Mutating a nanobody against a bacterial response regulator receiver

Target, a bacterial response regulator receiver: MNKEVLAAVSDMIFAAKINGAATQAEVNVTFVKSLEKLIERATNLTPKLIILDLNNPRFDSITAIKELKSNQALCAIPIVGFLSHVQVELRRQAQEIGCDVTIPRSQFNTNLVDILSGQYPSQKTK

Starting nanobody (VHH): EVQLVESGGGLVQAGGSLRLSCVASGITEDLDWMAWYRQPPGNERDWVATIYDDETAYADSVKGRFTVSRDNAKNTLYLQMNSLEPEDTATYYCWDFYNSIWGQGTLVTVSS

A model of the two together, with the target as the first chain:
Amino acid sequence: MNKEVLAAVSDMIFAAKINGAATQAEVNVTFVKSLEKLIERATNLTPKLIILDLNNPRFDSITAIKELKSNQALCAIPIVGFLSHVQVELRRQAQEIGCDVTIPRSQFNTNLVDILSGQYPSQKTK
Amino acid sequence: EVQLVESGGGLVQAGGSLRLSCVASGITEDLDWMAWYRQPPGNERDWVATIYDDETAYADSVKGRFTVSRDNAKNTLYLQMNSLEPEDTATYYCWDFYNSIWGQGTLVTVSS
Repeated sequence: MNKEVLAAVSDMIFAAKINGAATQAEVNVTFVKSLEKLIERATNLTPKLIILDLNNPRFDSITAIKELKSNQALCAIPIVGFLSHVQVELRRQAQEIGCDVTIPRSQFNTNLVDILSGQYPSQKTK
Repeated sequence: EVQLVESGGGLVQAGGSLRLSCVASGITEDLDWMAWYRQPPGNERDWVATIYDDETAYADSVKGRFTVSRDNAKNTLYLQMNSLEPEDTATYYCWDFYNSIWGQGTLVTVSS
């Protein structure tokens, strides 16, 4: 079973929390700081899930989603993006360009073990 | 393959100090995103400190008492632990964010 998860999350405290939860979820999380490394690691690891902090100040997540979804080898990998709940426009943009799941940061934090295990919180429609 | 080996644990009296080392071997890349975690007996593994390039961050429970540092020439991560308390008793692990690898751990026991 594929246990590889790839994360573009560079907030030191949050990245450490994700990694701590990974042991509980029995998955391996690899972290990246750049789009170049994201694509390289995604290609090499073939992860079951990519996690993006859409508010990551060191990382253009919108460009990253576009690159991942336009790449035939990578486009099938689920992308979960999390962000501040007040950034309605950023959430809309991410959804439009193909982010598979977008959730508020607080909901991501509450459901971290489940998300890492491949079980995403229900997305309310409308 | 990258391997991480922790050392420096042991028995220490409350109020004392220890310095832990994490030596990385098989390195082909930088060790610029590393962390210390600890697992108290019968509990989950908890985050302690992270070093990321020149920046550091600490769990609230260790701020002001613990210092994380790195010596790139020796491929070694350090954790300086001062003013130790019995609650600091745990197995301490180092973690490499980029290579996604844990060390085997070193036990620290703080007696009152």

The site on the target comprised a helical stretch including M12, I13, A15, A16 and N19, a neighboring strand from N28 to V32, and the basic residues K33, R41 and R58. The nanobody met it with all three CDRs and with framework residues Y37 and W47. Numbering is sequential along each chain and follows no antibody scheme.

All structures and binding effects were computed, not measured. Each step was compared with the baseline, the best design up to that point.

Step 1 was S100A in CDR3. Predicted change in binding: none. The serine had hydrogen-bonded to target T30 and the backbone of target V29, whereas alanine only rested against T30. The hydroxyl seemed dispensable, but with no gain the baseline stood.

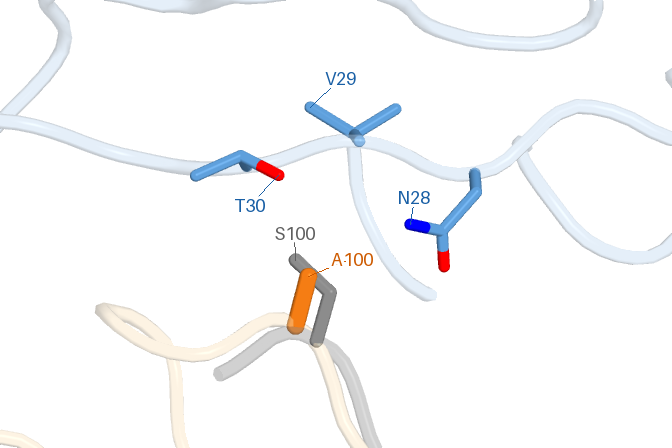
S100A beside target N28, V29 and T30, with the old side chain gray, the new one orange and target residues blue. These views use one predicted model apiece and draw its polar contacts as dashes; some don't hold up in repeat predictions, and the text doesn't count them.

Step 2, Y52I in CDR2, appeared to compromise modelled binding and was dropped. The tyrosine had lain against target S10, M12, K33 and R58 and hydrogen-bonded to R58. The variant had no reliable pose to inspect, but a purely hydrocarbon side chain plausibly made a poor neighbor for two positive charges.

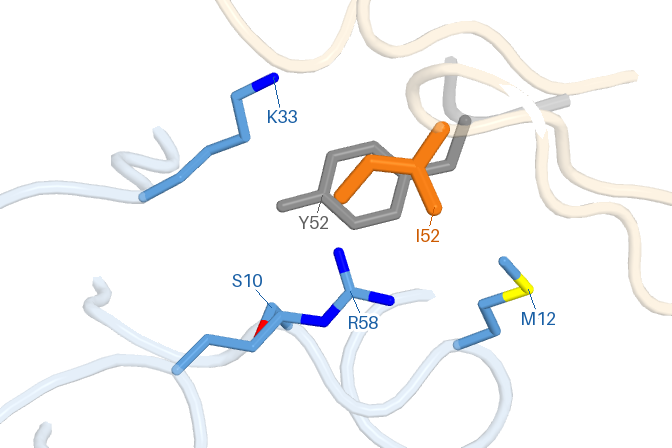
Y52I with target S10, M12, K33 and R58.

For step 3, F97I in CDR3, predicted binding was far lower. The phenylalanine had packed against target A15, A16 and F31, with a backbone-to-backbone hydrogen bond to F31. The isoleucine variant could not be placed with confidence, so the cause remained unclear. F97 stayed.

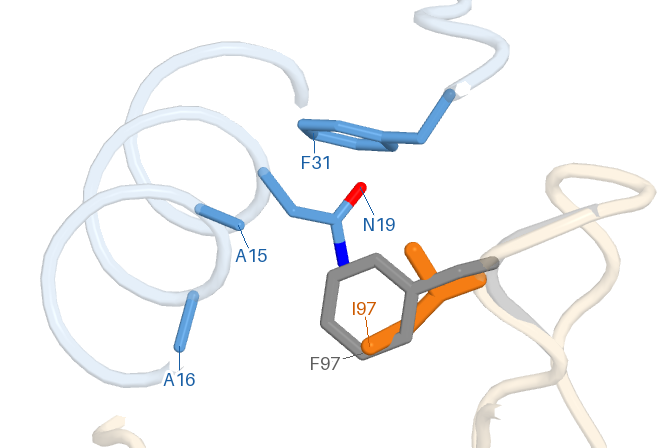
F97I laid onto the earlier design's pose, with target A15, A16, N19 and F31.

Step 4 was F97T. Predicted change in binding: essentially none, so the baseline held. Threonine touched only target F31 and lacked the backbone bond. Binder W33 shifted from target F31 to V9 and M12, and binder D30 gained a salt bridge to target K33, while binder Y37 and E55 each lost a contact. The rearrangement may have compensated for the missing ring, though the contacts did not explain why threonine was tolerated and isoleucine was not.

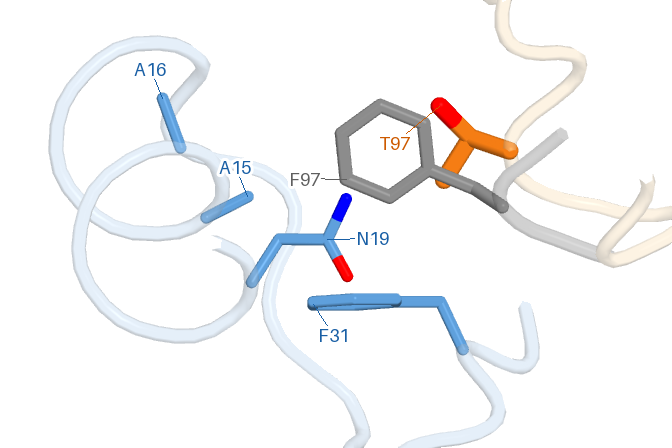
F97T with target A15, A16, N19 and F31.

Step 5, T56S in CDR2, appeared to boost modelled binding and became the baseline. Both threonine and serine only grazed target M12, and the one change elsewhere was that binder W33 lost contact with target A15. The contacts did not account for the gain.

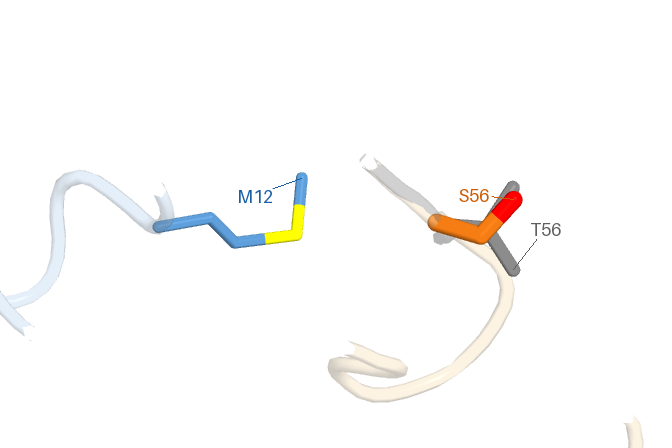
T56S beside target M12.

For step 6, Y98L in CDR3, predicted binding was higher, and the mutation was carried forward. In the current baseline, the tyrosine had leaned on target V32, K37 and R41. Leucine lay against target K33 instead and kept the backbone hydrogen bond to R41, while binder W33 regained target A15. The smaller aliphatic side chain may have fitted better along the hydrocarbon stem of the lysine.

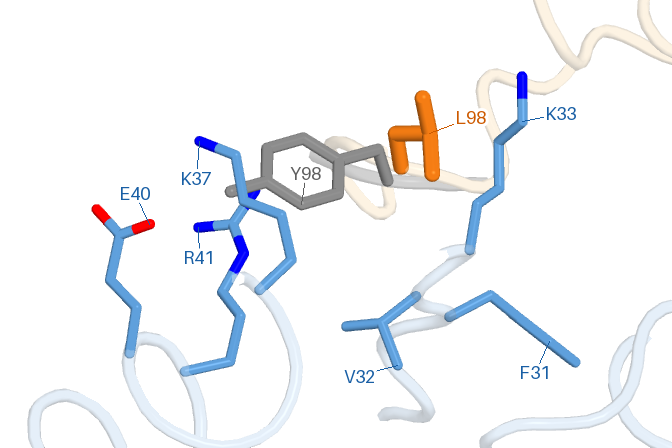
Y98L with target F31, V32, K33, K37, E40 and R41.

Step 7 was F97W. Predicted direction of binding: sharply downward, so it was discarded. Tryptophan still touched target A15, A16 and F31 and also reached N19, but the backbone bond to F31 disappeared. Binder L98 picked up target V32, while binder W33 lost target A15 and binder S100 lost its bond to target T30. The larger ring probably nudged CDR3 out of position along the strand.

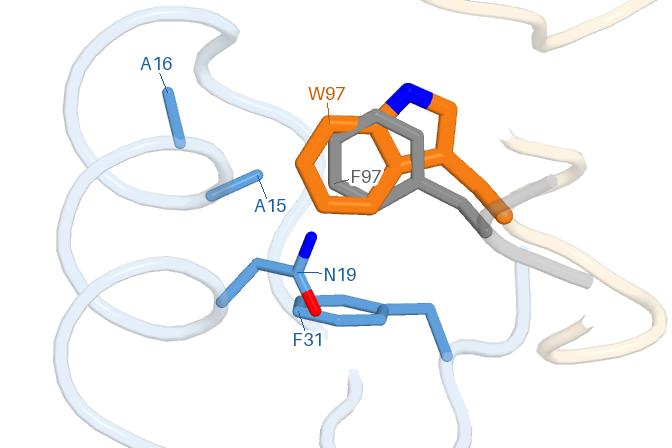
F97W with target A15, A16, N19 and F31.

Step 8, E29I in CDR1, appeared neutral for modelled binding and was not kept. The glutamate, paired with target R41 at the start, had formed a salt bridge with target K37 in this baseline. Isoleucine made no lasting contact. A bridge that switched partners and could be removed so easily was probably peripheral.

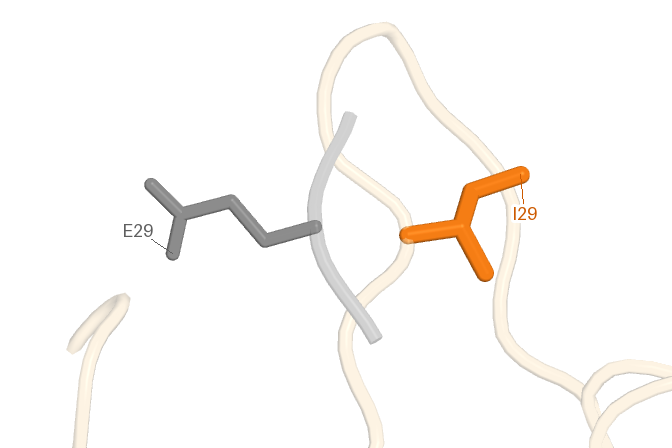
E29I with the old binder laid onto the new pose and no target residue close enough to draw.

For step 9, F97R, predicted binding was far lower, and the baseline stayed. No dependable pose emerged. Arginine would have put a long, charged side chain where phenylalanine had covered the nonpolar target residues A15, A16 and F31, a likely mismatch.

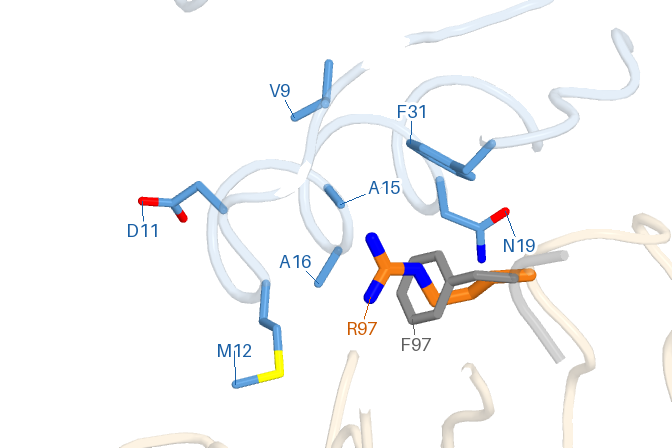
F97R with target V9, D11, M12, A15, A16, N19 and F31.

Step 10 was N99S in CDR3. Predicted direction of binding: downward, so N99 remained. The asparagine had only brushed target R41, and serine made no steady contact. The losses fell on its neighbors: binder F97 gave up target A16 and the backbone bond to F31, and binder S100 lost its bond to target T30. This suggested that the asparagine helped shape the loop.

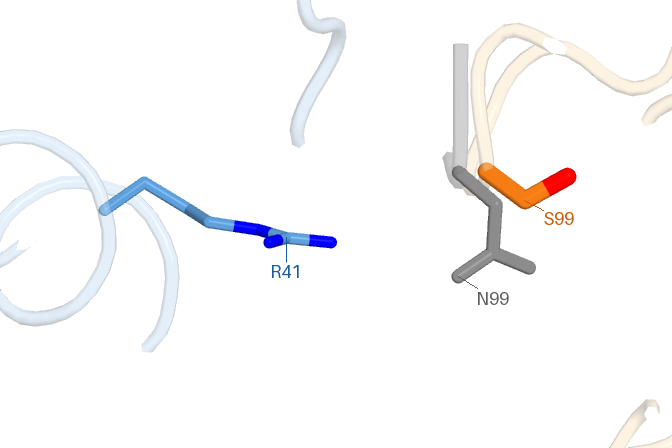
N99S beside target R41.

Step 11, S100G, appeared neutral for modelled binding and left the baseline as it was. Serine's contacts with target V29 and T30 gave way to a hydrogen bond from the glycine backbone to target N28. Binder W95 gained target V29, and binder E55 lost its salt bridge to target R58. As with alanine, the serine side chain looked optional.

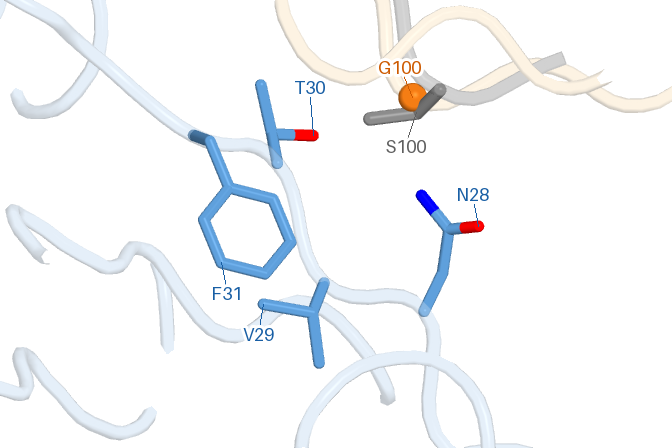
S100G with target N28, V29, T30 and F31.

For step 12, D32R in CDR1, predicted binding was lower, and the mutation was dropped. The aspartate had been only in marginal contact with target K33 in this baseline, but arginine brought a positive charge close to that lysine. Repulsion was the likely cost.

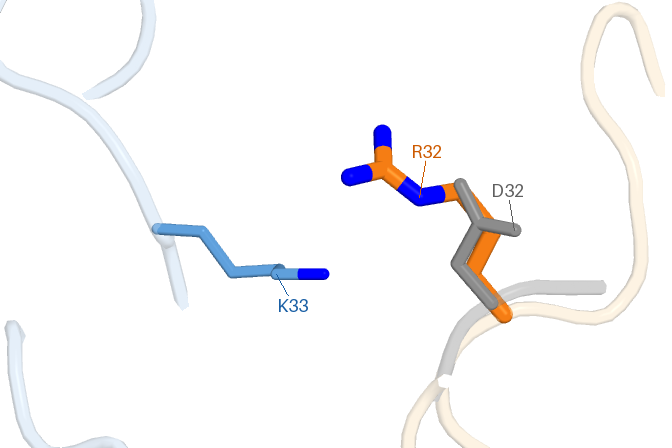
D32R beside target K33.

Step 13 was D53H in CDR2. Predicted direction of binding: downward, so D53 stayed. The aspartate had formed salt bridges with target K33 and R58, while histidine scarcely reached K33. Binder Y52 and E55 also lost hold of R58. Removing the negative charge seemed to loosen CDR2 from this basic pair.

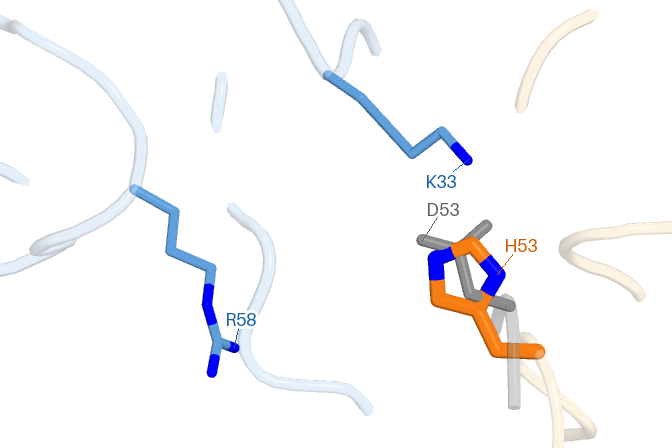
D53H with target K33 and R58.

Step 14, Y52E, appeared to boost modelled binding and became the baseline. The tyrosine had by then only packed against target S10, M12, K33 and R58. Glutamate kept M12 and formed salt bridges with both K33 and R58. Binder E55 gave up its own bridge to R58, binder A57 moved from target M12 to I13, and binder W33 left target S10. Together with Y52I, this suggested that charge pairing mattered more here than hydrophobic bulk.

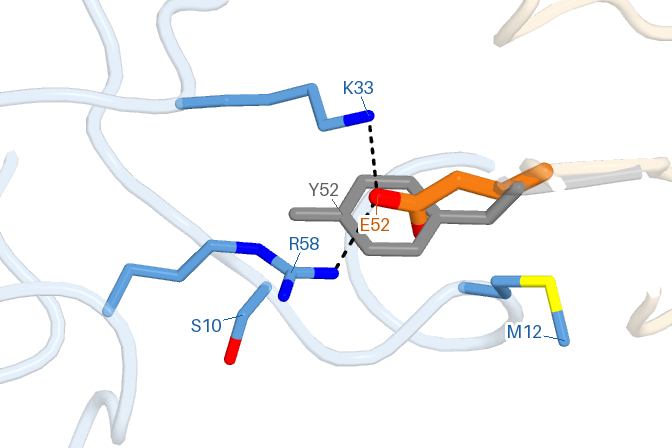
Y52E with target S10, M12, K33 and R58.

For step 15, T50P in CDR2, predicted binding was higher, and the mutation was kept. Threonine had touched target M12, and proline touched both M12 and A16. Binder W47 gained target K17, while binder E52 lost M12. The compact, nonpolar ring probably suited this greasy face of the helix.

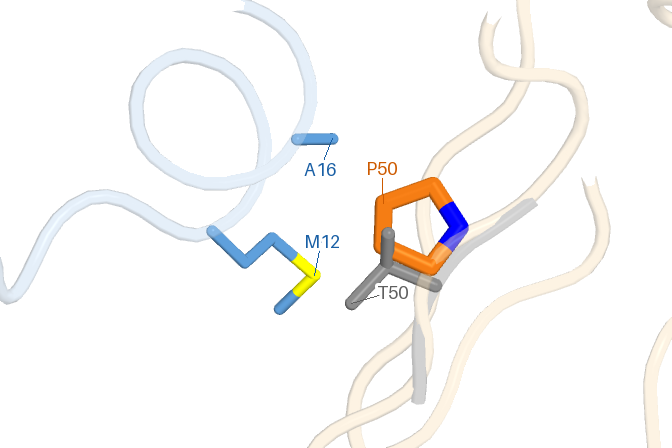
T50P with target M12 and A16.

Step 16 was W95L in CDR3. Predicted change in binding: essentially none, and the baseline held. Leucine packed against target N19 as tryptophan had, although binder Y37 lost its hydrogen bond to N19. The large aromatic ring did not seem necessary.

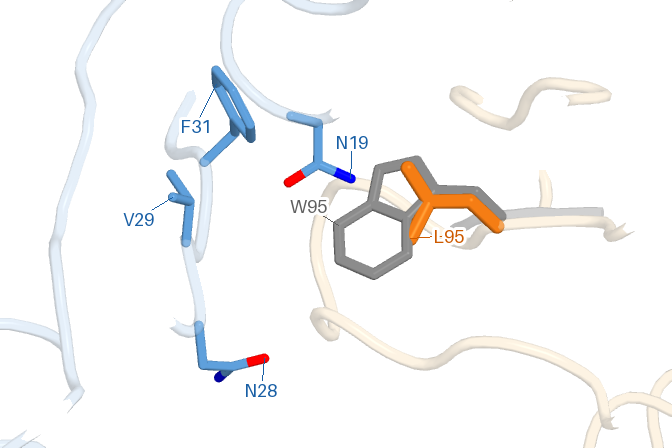
W95L with target N19, N28, V29 and F31.

Step 17, D53E, appeared neutral for modelled binding and was not adopted. With binder E52 now bridging the basic pair, the aspartate only skimmed target K33, and the longer glutamate did the same. The charge was preserved, and the extra reach added no contact.

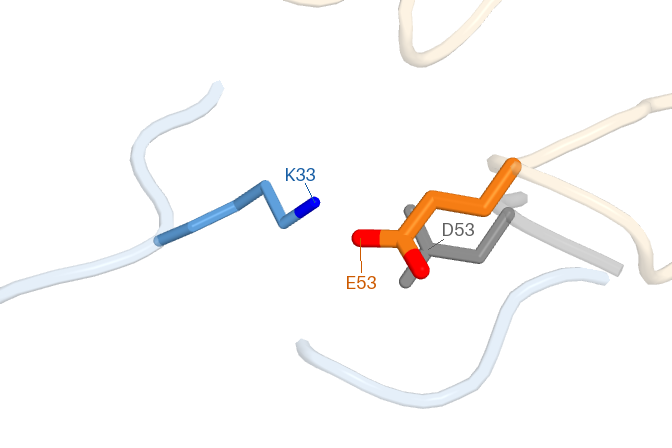
D53E beside target K33.

The best design carried T50P, Y52E, T56S and Y98L. It had a confidently modelled interface and was predicted to bind far better than the start.

Final nanobody: EVQLVESGGGLVQAGGSLRLSCVASGITEDLDWMAWYRQPPGNERDWVAPIEDDESAYADSVKGRFTVSRDNAKNTLYLQMNSLEPEDTATYYCWDFLNSIWGQGTLVTVSS

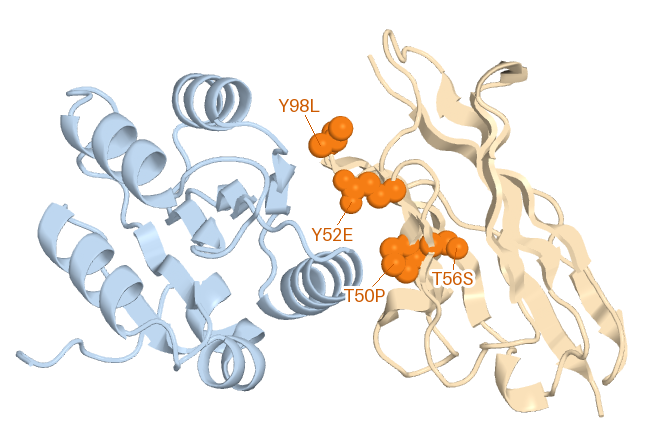
The whole final complex, with the target pale blue, the binder pale orange and side chains that differ from the start as orange spheres.

The predictions favored nonpolar cover for the target helix and negative charge beside target K33 and R58. Binder P50, W47 and A57 covered target M12, I13 and A16, while binder Y37 hydrogen-bonded to target N19 and the A16 backbone. Binder W33 lay against target A15, F31 and K33. Of these binder positions, only 50 was varied. At the basic pair, the predictions preferred glutamate at binder position 52 and an acid at 53, and disfavored isoleucine at 52, histidine at 53 and arginine at 32.

In CDR3, they favored keeping F97 over target A15, A16 and F31, with leucine at 98 and asparagine at 99. Threonine was tolerated at 97, but isoleucine, tryptophan and arginine were the substitutions most to avoid. Serine was preferred at binder position 56 for no evident reason, while positions 29, 95 and 100 accepted the replacements tried with little predicted effect.